Antibody replacements at an interface with TusB

The target is the sulfurtransferase complex subunit TusB from Nitrospirota.

Target sequence: MKPILHIVKNTNDMQAIDIIKRQAMDNAYGVTVVFIHNIESLPSISNARICVLREAILDKTTSFNNTPEAELIDYTDMLNMVFSVESVTVW

Starting antibody Fv, numbered sequentially along each chain: VH: QVQLVQSGAEVKKPGASVKVSCKASGYITKHYKANWVRQAPGQGLEWMGDIDFENGDTQYDKKFQGRVTMTRDTSISTAYMELSRLRSDDTAVYYCARIPETVGVPSGMDVWGQGTTVTVSS VL: DIQMTQSPSFLSASVGDRVTITCRASQGISNYLAWYQQKPEKAPKRLIYAASNLASGVPSRFSGSGSGTEFTLTISSLQPEDFATYYCQQSYSGYITFGQGTKLEIK

This is the structural model for those sequences.
Amino acid sequence: MKPILHIVKNTNDMQAIDIIKRQAMDNAYGVTVVFIHNIESLPSISNARICVLREAILDKTTSFNNTPEAELIDYTDMLNMVFSVESVTVW
Amino acid sequence: QVQLVQSGAEVKKPGASVKVSCKASGYITKHYKANWVRQAPGQGLEWMGDIDFENGDTQYDKKFQGRVTMTRDTSISTAYMELSRLRSDDTAVYYCARIPETVGVPSGMDVWGQGTTVTVSS
Amino acid sequence: DIQMTQSPSFLSASVGDRVTITCRASQGISNYLAWYQQKPEKAPKRLIYAASNLASGVPSRFSGSGSGTEFTLTISSLQPEDFATYYCQQSYSGYITFGQGTKLEIK
């Protein structure tokens, strides 16, 4: 299994999301996605590990109803991920 | 992929203590609670407590209060559970499991260690 | 303490059957409910989180429903590899409580 990382600036980048969804359906890949900016809602991406950078959450009181499970991470976590995967794509 | 790897089986006498380790392998953030759950032979799952891996804060089930100590070492990504004044009914498999800090909905225990068998006999 | 009661405690079914396991909380727990599968001599594996969300890598024949005090786990078409014990787990009160378990045997 090839571990790959996608770093996504905006949750509404549908082109990036569509490509990531297709990769996540391929059992050859272990897909992780990190959202880094202005998160108001999260897309659902089956078979992918979803992470959100803490600094990407603008309003702590914002409700994330209908939000898929996503781990909260910091910059140190993201850096460690970058060094642990076979490829990184930034969108 | 994240894995939790626990220390090996232990055989103890009544009155002794046991300390079980749980090391994260693969990449894992510090933003989770390490949970300890035990299972006596033929029995169900019993939650013992948790530790916030980032800040070290603990919460123990009242059944184990006073006998259990949970600690962690962030430099080696390892959580520990120590149970003192062991009795024969502490014979069980002891699991570690993580509950990550998440956005949105409650996660439950998404990753489990393989378990550590502790046998307490005279 | 929030008690979690599963029913049935033991269930025998055939491959292809639809199986339902029920979990009842002694007080409202909203959707703070997870389901786990445990095979003999293995650690538990998360199936469902937040009452109804399928965990990654879990076959779509598994589903969860309910809220408040009554929850169900459904296997729509039982497979031989589904022989296991199933546990529900609440996290509403700050403490974790497991149900007593449901052992599922394949006829």

All structures and outcomes here are computed predictions, not laboratory measurements.

Step 1. Would heavy-chain T29L/R98F/T102S change predicted binding relative to the parent, meaning the best design so far?

Result: Yes, predicted binding weakens, and the starting design remains the parent. In it, heavy-chain Thr29 rests against target Ile73 and Asp77, Arg98 forms a salt bridge with target Glu71, and Thr102 touches target Ala70. The variant cannot be placed reliably, so losing the salt bridge is only one possible cause.

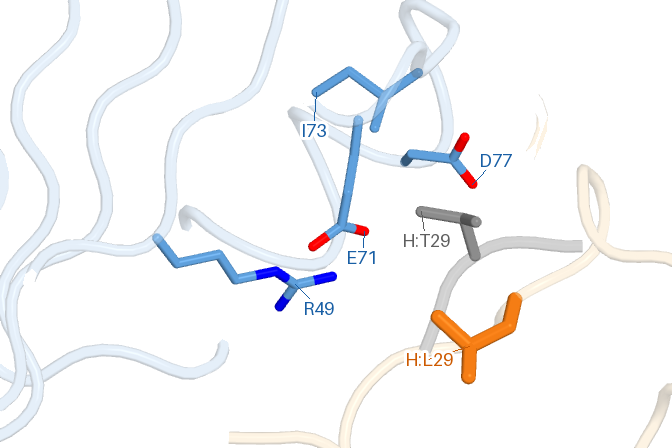
Heavy-chain T29L near target Ile73 and Asp77, with the old side chain gray, the new one orange and target residues blue. Only one of the repeated predictions is pictured each time, with dashes for its possible hydrogen bonds; the description keeps to bonds found in a majority of the models.

Step 2. Is heavy-chain H31Y bad news for binding?

Result: No, predicted binding rises, and H31Y is kept. Heavy-chain His31 hydrogen-bonds to target Arg54, Asp74 and Asp77 and lies against Arg54 and Ile73. Tyrosine keeps only the Asp74 bond and packs against Arg54 and Asp74, while heavy-chain Thr29 trades its packing against target Asp77 for a hydrogen bond. The larger ring may fit this charged patch better despite the lost bonds.

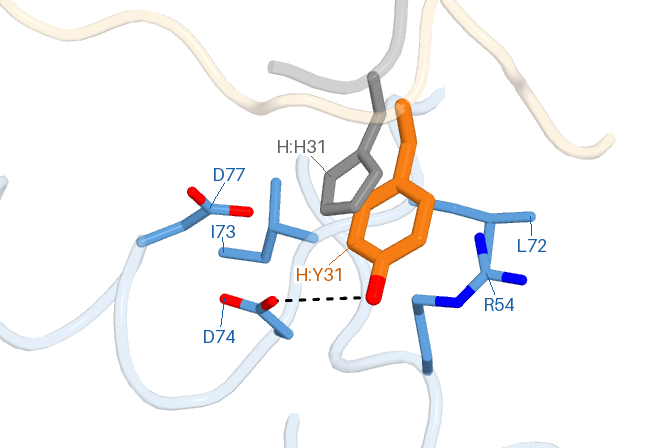
Heavy-chain H31Y with target Arg54, Ile73, Asp74 and Asp77.

Step 3. Is it true that heavy-chain E101I would leave binding unaffected?

Result: No, modelled binding drops, and the parent stays. Both residues pair backbone to backbone with target Leu72, but isoleucine loses glutamate's packing there and its salt bridge to target Arg54. Heavy-chain Val103 also slips off Leu72. In this parent, those losses apparently go uncompensated.

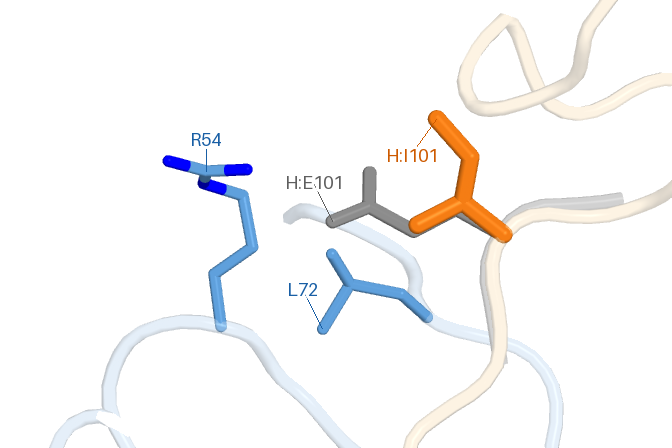
Heavy-chain E101I with target Arg54 and Leu72.

Step 4. Would heavy-chain D110N be a step backward?

Result: No, predicted binding essentially stands still, and the replacement is not kept. Heavy-chain Asp110 sits near the like charge of target Glu71, whereas neutral asparagine only grazes target Glu69 and Glu71. Removing that potential repulsion brings no clear benefit here.

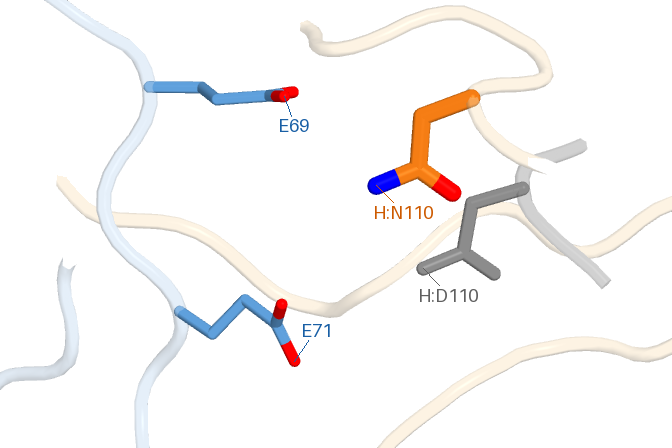
Heavy-chain D110N with target Glu69 and Glu71.

Step 5. If heavy-chain I28V/T29N/R98S/E101G were made, would binding suffer?

Result: Yes, computed binding suffers greatly, and the parent stays. Heavy-chain Ile28 has no steady contact, but Thr29 hydrogen-bonds to target Asp77, and heavy-chain Arg98 and Glu101 form salt bridges with target Glu71 and Arg54, respectively. No dependable pose emerges. Removing those charges while loosening the loop with glycine may be too much at once.

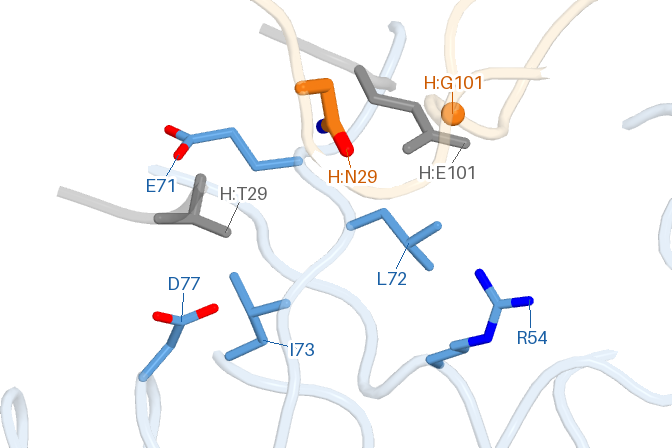
Heavy-chain T29N/E101G with target Arg54, Leu72, Ile73 and Asp77.

Step 6. Would heavy-chain K30H/T102D/V103I bind any differently from the parent?

Result: Yes, it is predicted to bind far more weakly and is discarded. Heavy-chain Lys30 only brushes target Asp74 and Asp77, Thr102 touches target Ala70, and Val103 nestles among target Ile57, Phe64, Ala70 and Leu72. Isoleucine could crowd that hydrophobic patch, or aspartate could repel nearby target glutamates, but the new pose is too uncertain to tell.

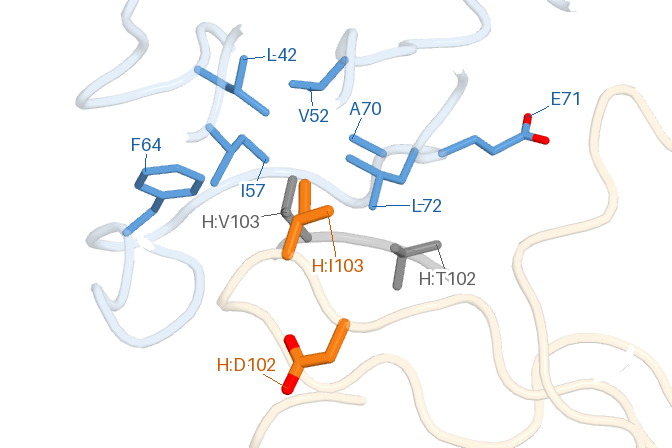
Heavy-chain T102D/V103I with target Ile57, Phe64, Ala70, Glu71 and Leu72.

Step 7. Is heavy-chain E101I/G104N/V105T bad news for binding?

Result: No, predicted binding rises, and this becomes the parent. Heavy-chain Gly104 scarcely reaches the target, whereas Asn104 packs against target Phe64 and Glu69 and hydrogen-bonds to Thr67 and the backbones of Pro68 and Ala70. Heavy-chain Thr105 keeps valine's contact with target Glu69 but not those with Thr67 and Pro68. Heavy-chain Ile101 loses the salt bridge, yet this time retains its packing against target Leu72. Since E101I alone is unfavorable, the new amide bonds plausibly drive the gain, though G104N is not tested alone.

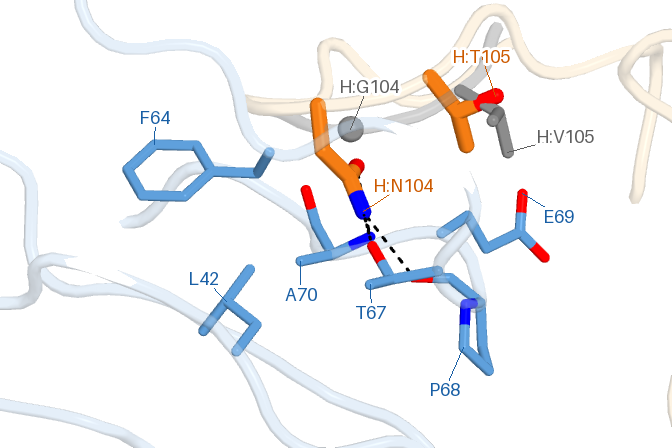
Heavy-chain G104N/V105T with target Phe64, Thr67, Pro68, Glu69 and Ala70.

Step 8. Is it true that heavy-chain T29N/P100T/V103N would leave binding unaffected?

Result: No, modelled binding drops steeply, and the parent stays. Heavy-chain Thr29 lies against target Ile73 and Asp77, Pro100 against target Glu71, and Val103 against target Val52, Ile57, Phe64 and Leu72. The variant has no trustworthy pose. A polar amide probably suits valine's hydrophobic site poorly, and losing proline may relax the loop.

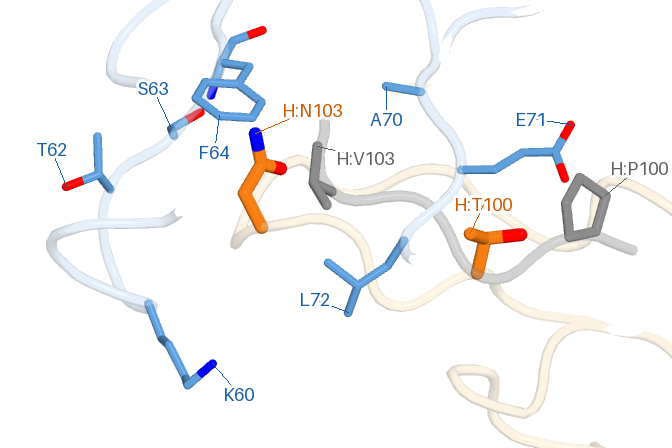
Heavy-chain P100T/V103N with target Phe64, Ala70, Glu71 and Leu72.

Step 9. Would heavy-chain Y27F/T29P/K30R with light-chain Y49L set the binder back?

Result: Yes, predicted binding worsens sharply, and the set is dropped. In the parent, heavy-chain Tyr27 touches target Pro3 and Ser84, Thr29 touches target Ile73 and Asp77, and Lys30 forms salt bridges with target Asp74 and Asp77. Light-chain Tyr49 hydrogen-bonds to the backbone of target Glu69, which a leucine side chain cannot do. Proline may also distort the first heavy-chain loop, but there is no reliable pose to check.

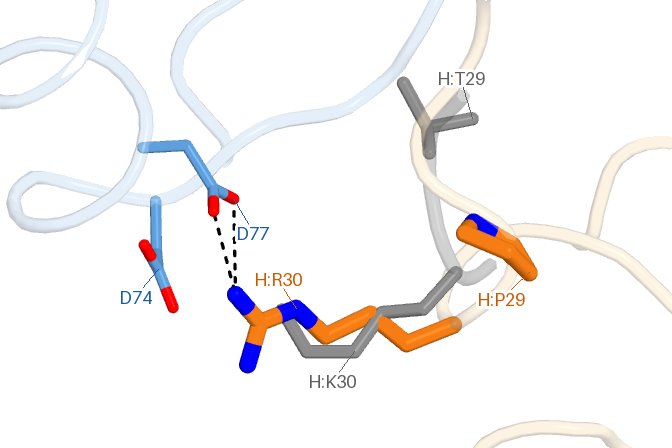
Heavy-chain T29P/K30R with target Asp74 and Asp77, the old binder laid onto the new pose.

Step 10. If heavy-chain Y31H/I101E/T102I/N104G were made, would binding suffer?

Result: Yes, computed binding suffers badly, and the parent stands. The set reverses earlier replacements and alters heavy-chain Thr102 beside target Ala70. It removes the Tyr31 ring that covers target Arg54 and Leu72 through Asp74, and the Asn104 amide that bonds to the target backbone. These losses may add up, though the variant's placement is uncertain.

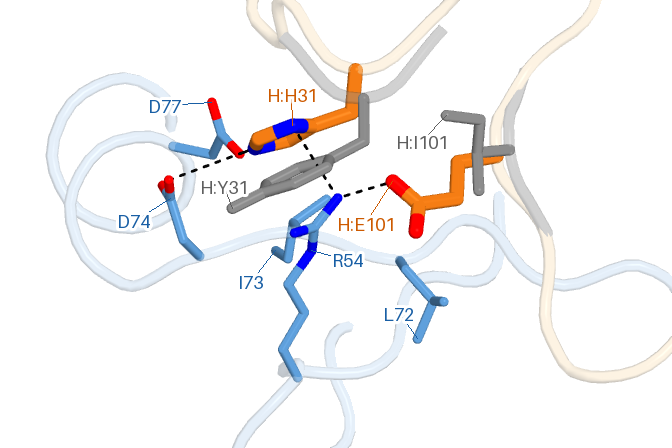
Heavy-chain Y31H/I101E with target Arg54, Leu72, Ile73 and Asp74.

Step 11. Would light-chain S56D make the antibody bind any differently?

Result: Yes, predicted binding is far weaker, so serine stays. Light-chain Ser56 just brushes target Asn47, and aspartate just brushes Asn47 and Ala48, while heavy-chain Val103 gains packing against target Ala70. These small contact changes do not explain so large a loss.

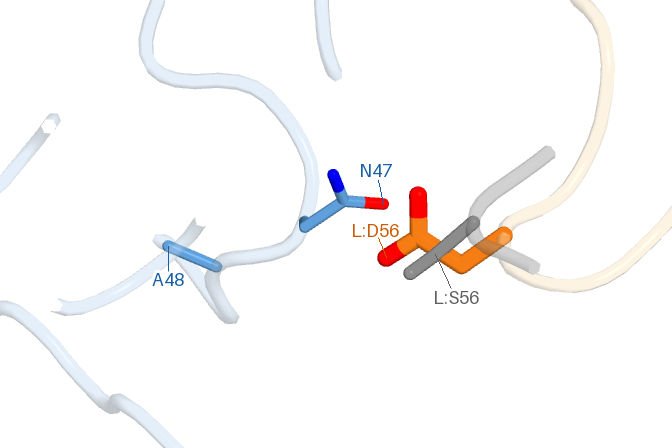
Light-chain S56D with target Asn47 and Ala48.

Step 12. Is heavy-chain D110N bad news for the current parent?

Result: No, modelled binding rises, and D110N is kept. As in step 4, a negative charge near target Glu71 gives way to an amide that hardly touches Glu69 and Glu71. Relief of repulsion is a reasonable inference, but the contacts do not show why it helps only in this parent.

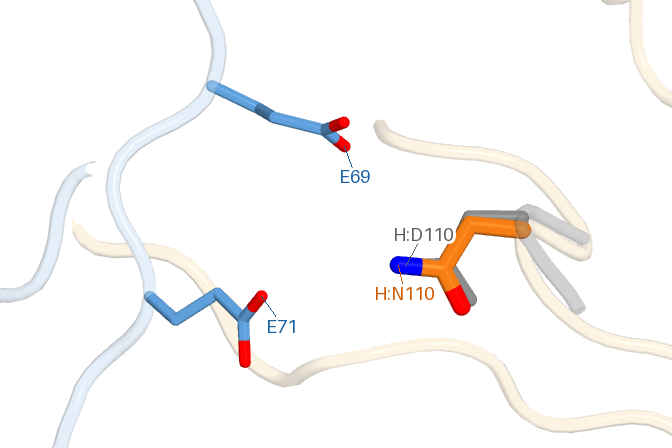
Heavy-chain D110N beside target Glu69 and Glu71.

Step 13. Is it true that heavy-chain Y31H would leave binding unaffected?

Result: No, predicted binding drops, and tyrosine stays. Histidine keeps the hydrogen bonds to target Arg54 and Asp74 and adds one to Asp77, but loses packing against Arg54 and Asp74. Heavy-chain Glu54 also ends up near the like charge of target Asp74. Together with step 2, this suggests that the ring's fit matters more than extra hydrogen bonding.

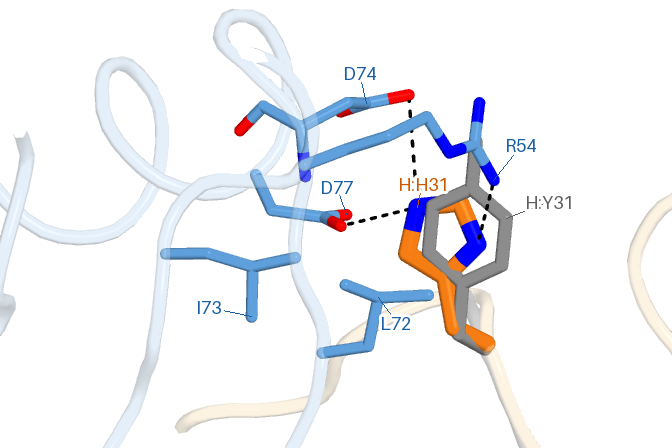
Heavy-chain Y31H with target Arg54, Asp74 and Asp77.

Step 14. Would heavy-chain T29E/Y31R with light-chain Y49E be a step backward?

Result: Yes, computed binding is far worse, and the parent stays. No convincing pose forms, but the old contacts suggest charge clashes. Heavy-chain Thr29 adjoins target Asp77, heavy-chain Tyr31 adjoins target Arg54, and light-chain Tyr49 adjoins target Glu69, so each replacement would bring like charges together.

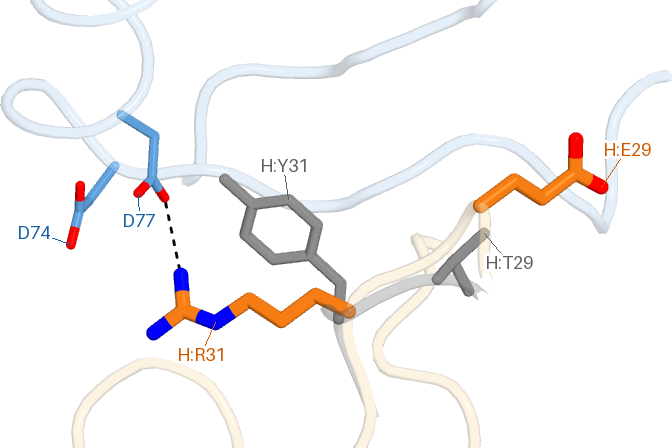
Heavy-chain T29E/Y31R with target Asp74 and Asp77, the old binder laid onto the new pose.

Step 15. If heavy-chain I101W and light-chain Y49T/S56L were made, would binding suffer?

Result: Yes, predicted binding suffers heavily, and none is kept. Heavy-chain Trp101 contacts target Leu72 much as isoleucine does, and light-chain Leu56 gains packing against target Asn47, Ala48 and Arg49. However, light-chain Thr49 loses tyrosine's hydrogen bond and packing at target Glu69. Heavy-chain Lys30 also loses its bonds to target Asp77, and heavy-chain Tyr31 its packing against target Leu72. The losses seem to outweigh the gain, with no single replacement identifiable as the cause.

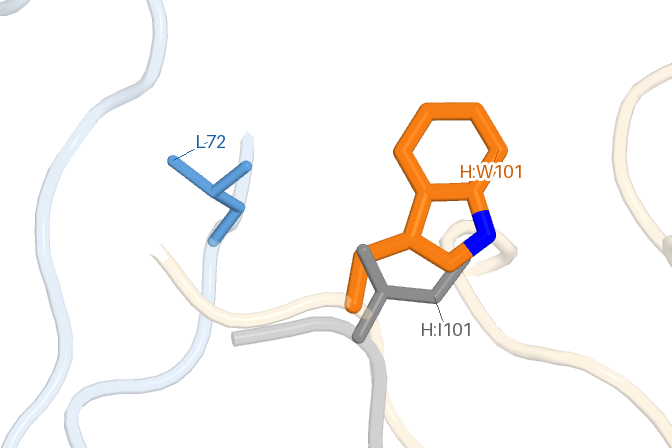
Heavy-chain I101W with target Leu72.

Step 16. Would heavy-chain Y27T/D57N/I99E/T105V bind any differently from the parent?

Result: Yes, it is predicted to bind more strongly and becomes the parent. Heavy-chain Thr27 gives up tyrosine's packing against target Pro3, Ser84 and Val85, but adds a side-chain hydrogen bond to target Arg49 alongside the backbone one. Heavy-chain Thr29 gains contact with target Met81. Heavy-chain positions 57 and 99 make no steady contact before or after, and 105 stays against target Glu69. A closer fit around Thr27 may explain the gain, but that replacement is not isolated.

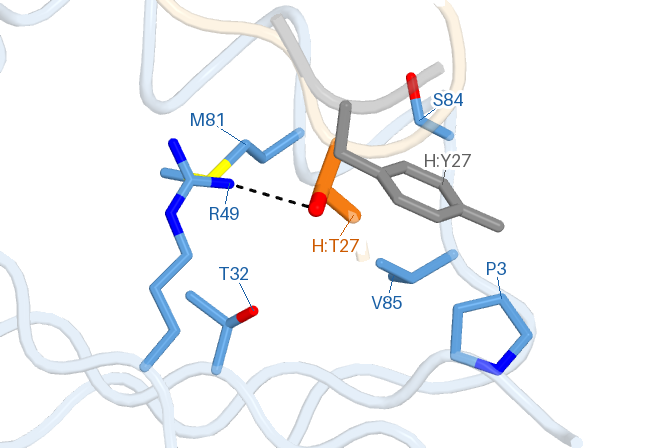
Heavy-chain Y27T with target Pro3, Arg49, Met81, Ser84 and Val85.

Step 17. Is heavy-chain T29V/Y31F/N104G bad news for binding?

Result: Yes, modelled binding falls a long way, and the parent stays. Heavy-chain Val29 loses threonine's hydrogen bond to target Arg49 and its contact with Met81. Heavy-chain Phe31 still packs but lacks the hydroxyl that bonds to target Arg54 and Asp74. Heavy-chain Gly104 gives up asparagine's packing and its bonds to target Pro68 and Ala70. Each replacement strips a polar group, suggesting that these bonds matter collectively.

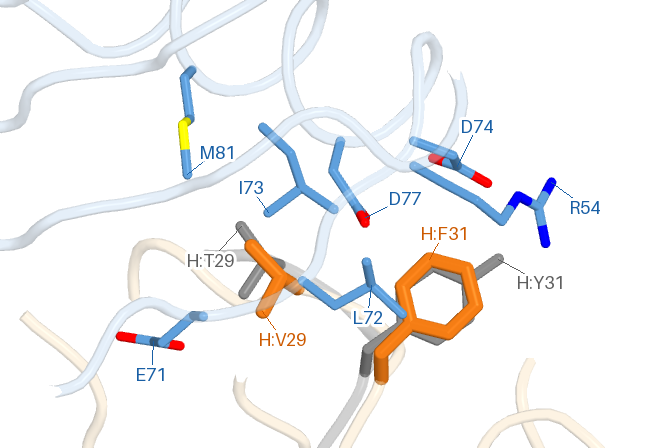
Heavy-chain T29V/Y31F with target Arg54, Ile73, Asp74, Asp77 and Met81.

The best design is the one from step 16, predicted to bind far better than the start. It carries heavy-chain Y27T/H31Y/D57N/I99E/E101I/G104N/D110N, with Val105 restored and the light chain unchanged.

Final sequence: VH: QVQLVQSGAEVKKPGASVKVSCKASGTITKYYKANWVRQAPGQGLEWMGDIDFENGNTQYDKKFQGRVTMTRDTSISTAYMELSRLRSDDTAVYYCAREPITVNVPSGMNVWGQGTTVTVSS VL: DIQMTQSPSFLSASVGDRVTITCRASQGISNYLAWYQQKPEKAPKRLIYAASNLASGVPSRFSGSGSGTEFTLTISSLQPEDFATYYCQQSYSGYITFGQGTKLEIK

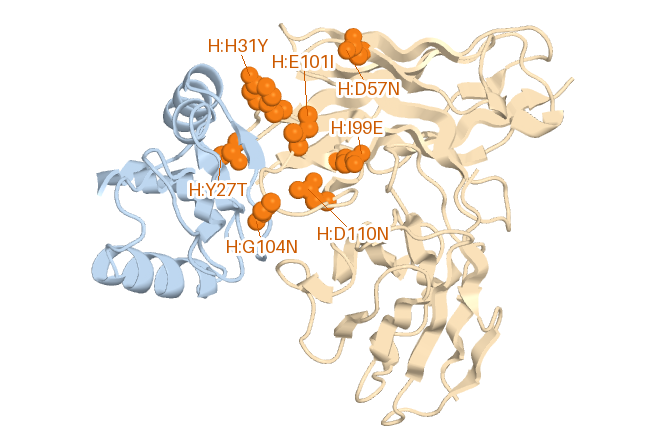
The final complex, with the target pale blue, the binder pale orange and side chains that differ from the start as orange spheres.

The predictions favor a binder that follows the target from Glu69 to Asp77. In the third heavy-chain loop, positions 101 and 103 pair their backbones with target Leu72 and Ala70. The favored loop has a compact hydrophobic valine at 103, an asparagine at 104 bonding to the target backbone, an arginine at 98 facing target Glu71, and a neutral amide at 110, whose benefit depends on the parent. Isoleucine at 101 is favored only in company with other loop changes.

In the first heavy-chain loop, the clearest preference is tyrosine over histidine at 31, against target Arg54 and Asp74. Combined replacements also point, less firmly, to threonines at 27 and 29 for target Arg49, lysine at 30 for target Asp74 and Asp77, and light-chain Tyr49 for target Glu69. The predictions argue against aspartate at light-chain 56, and against combinations that bring like charges together, disturb heavy-chain Val103, or strip the hydroxyls and amides that bond to the target.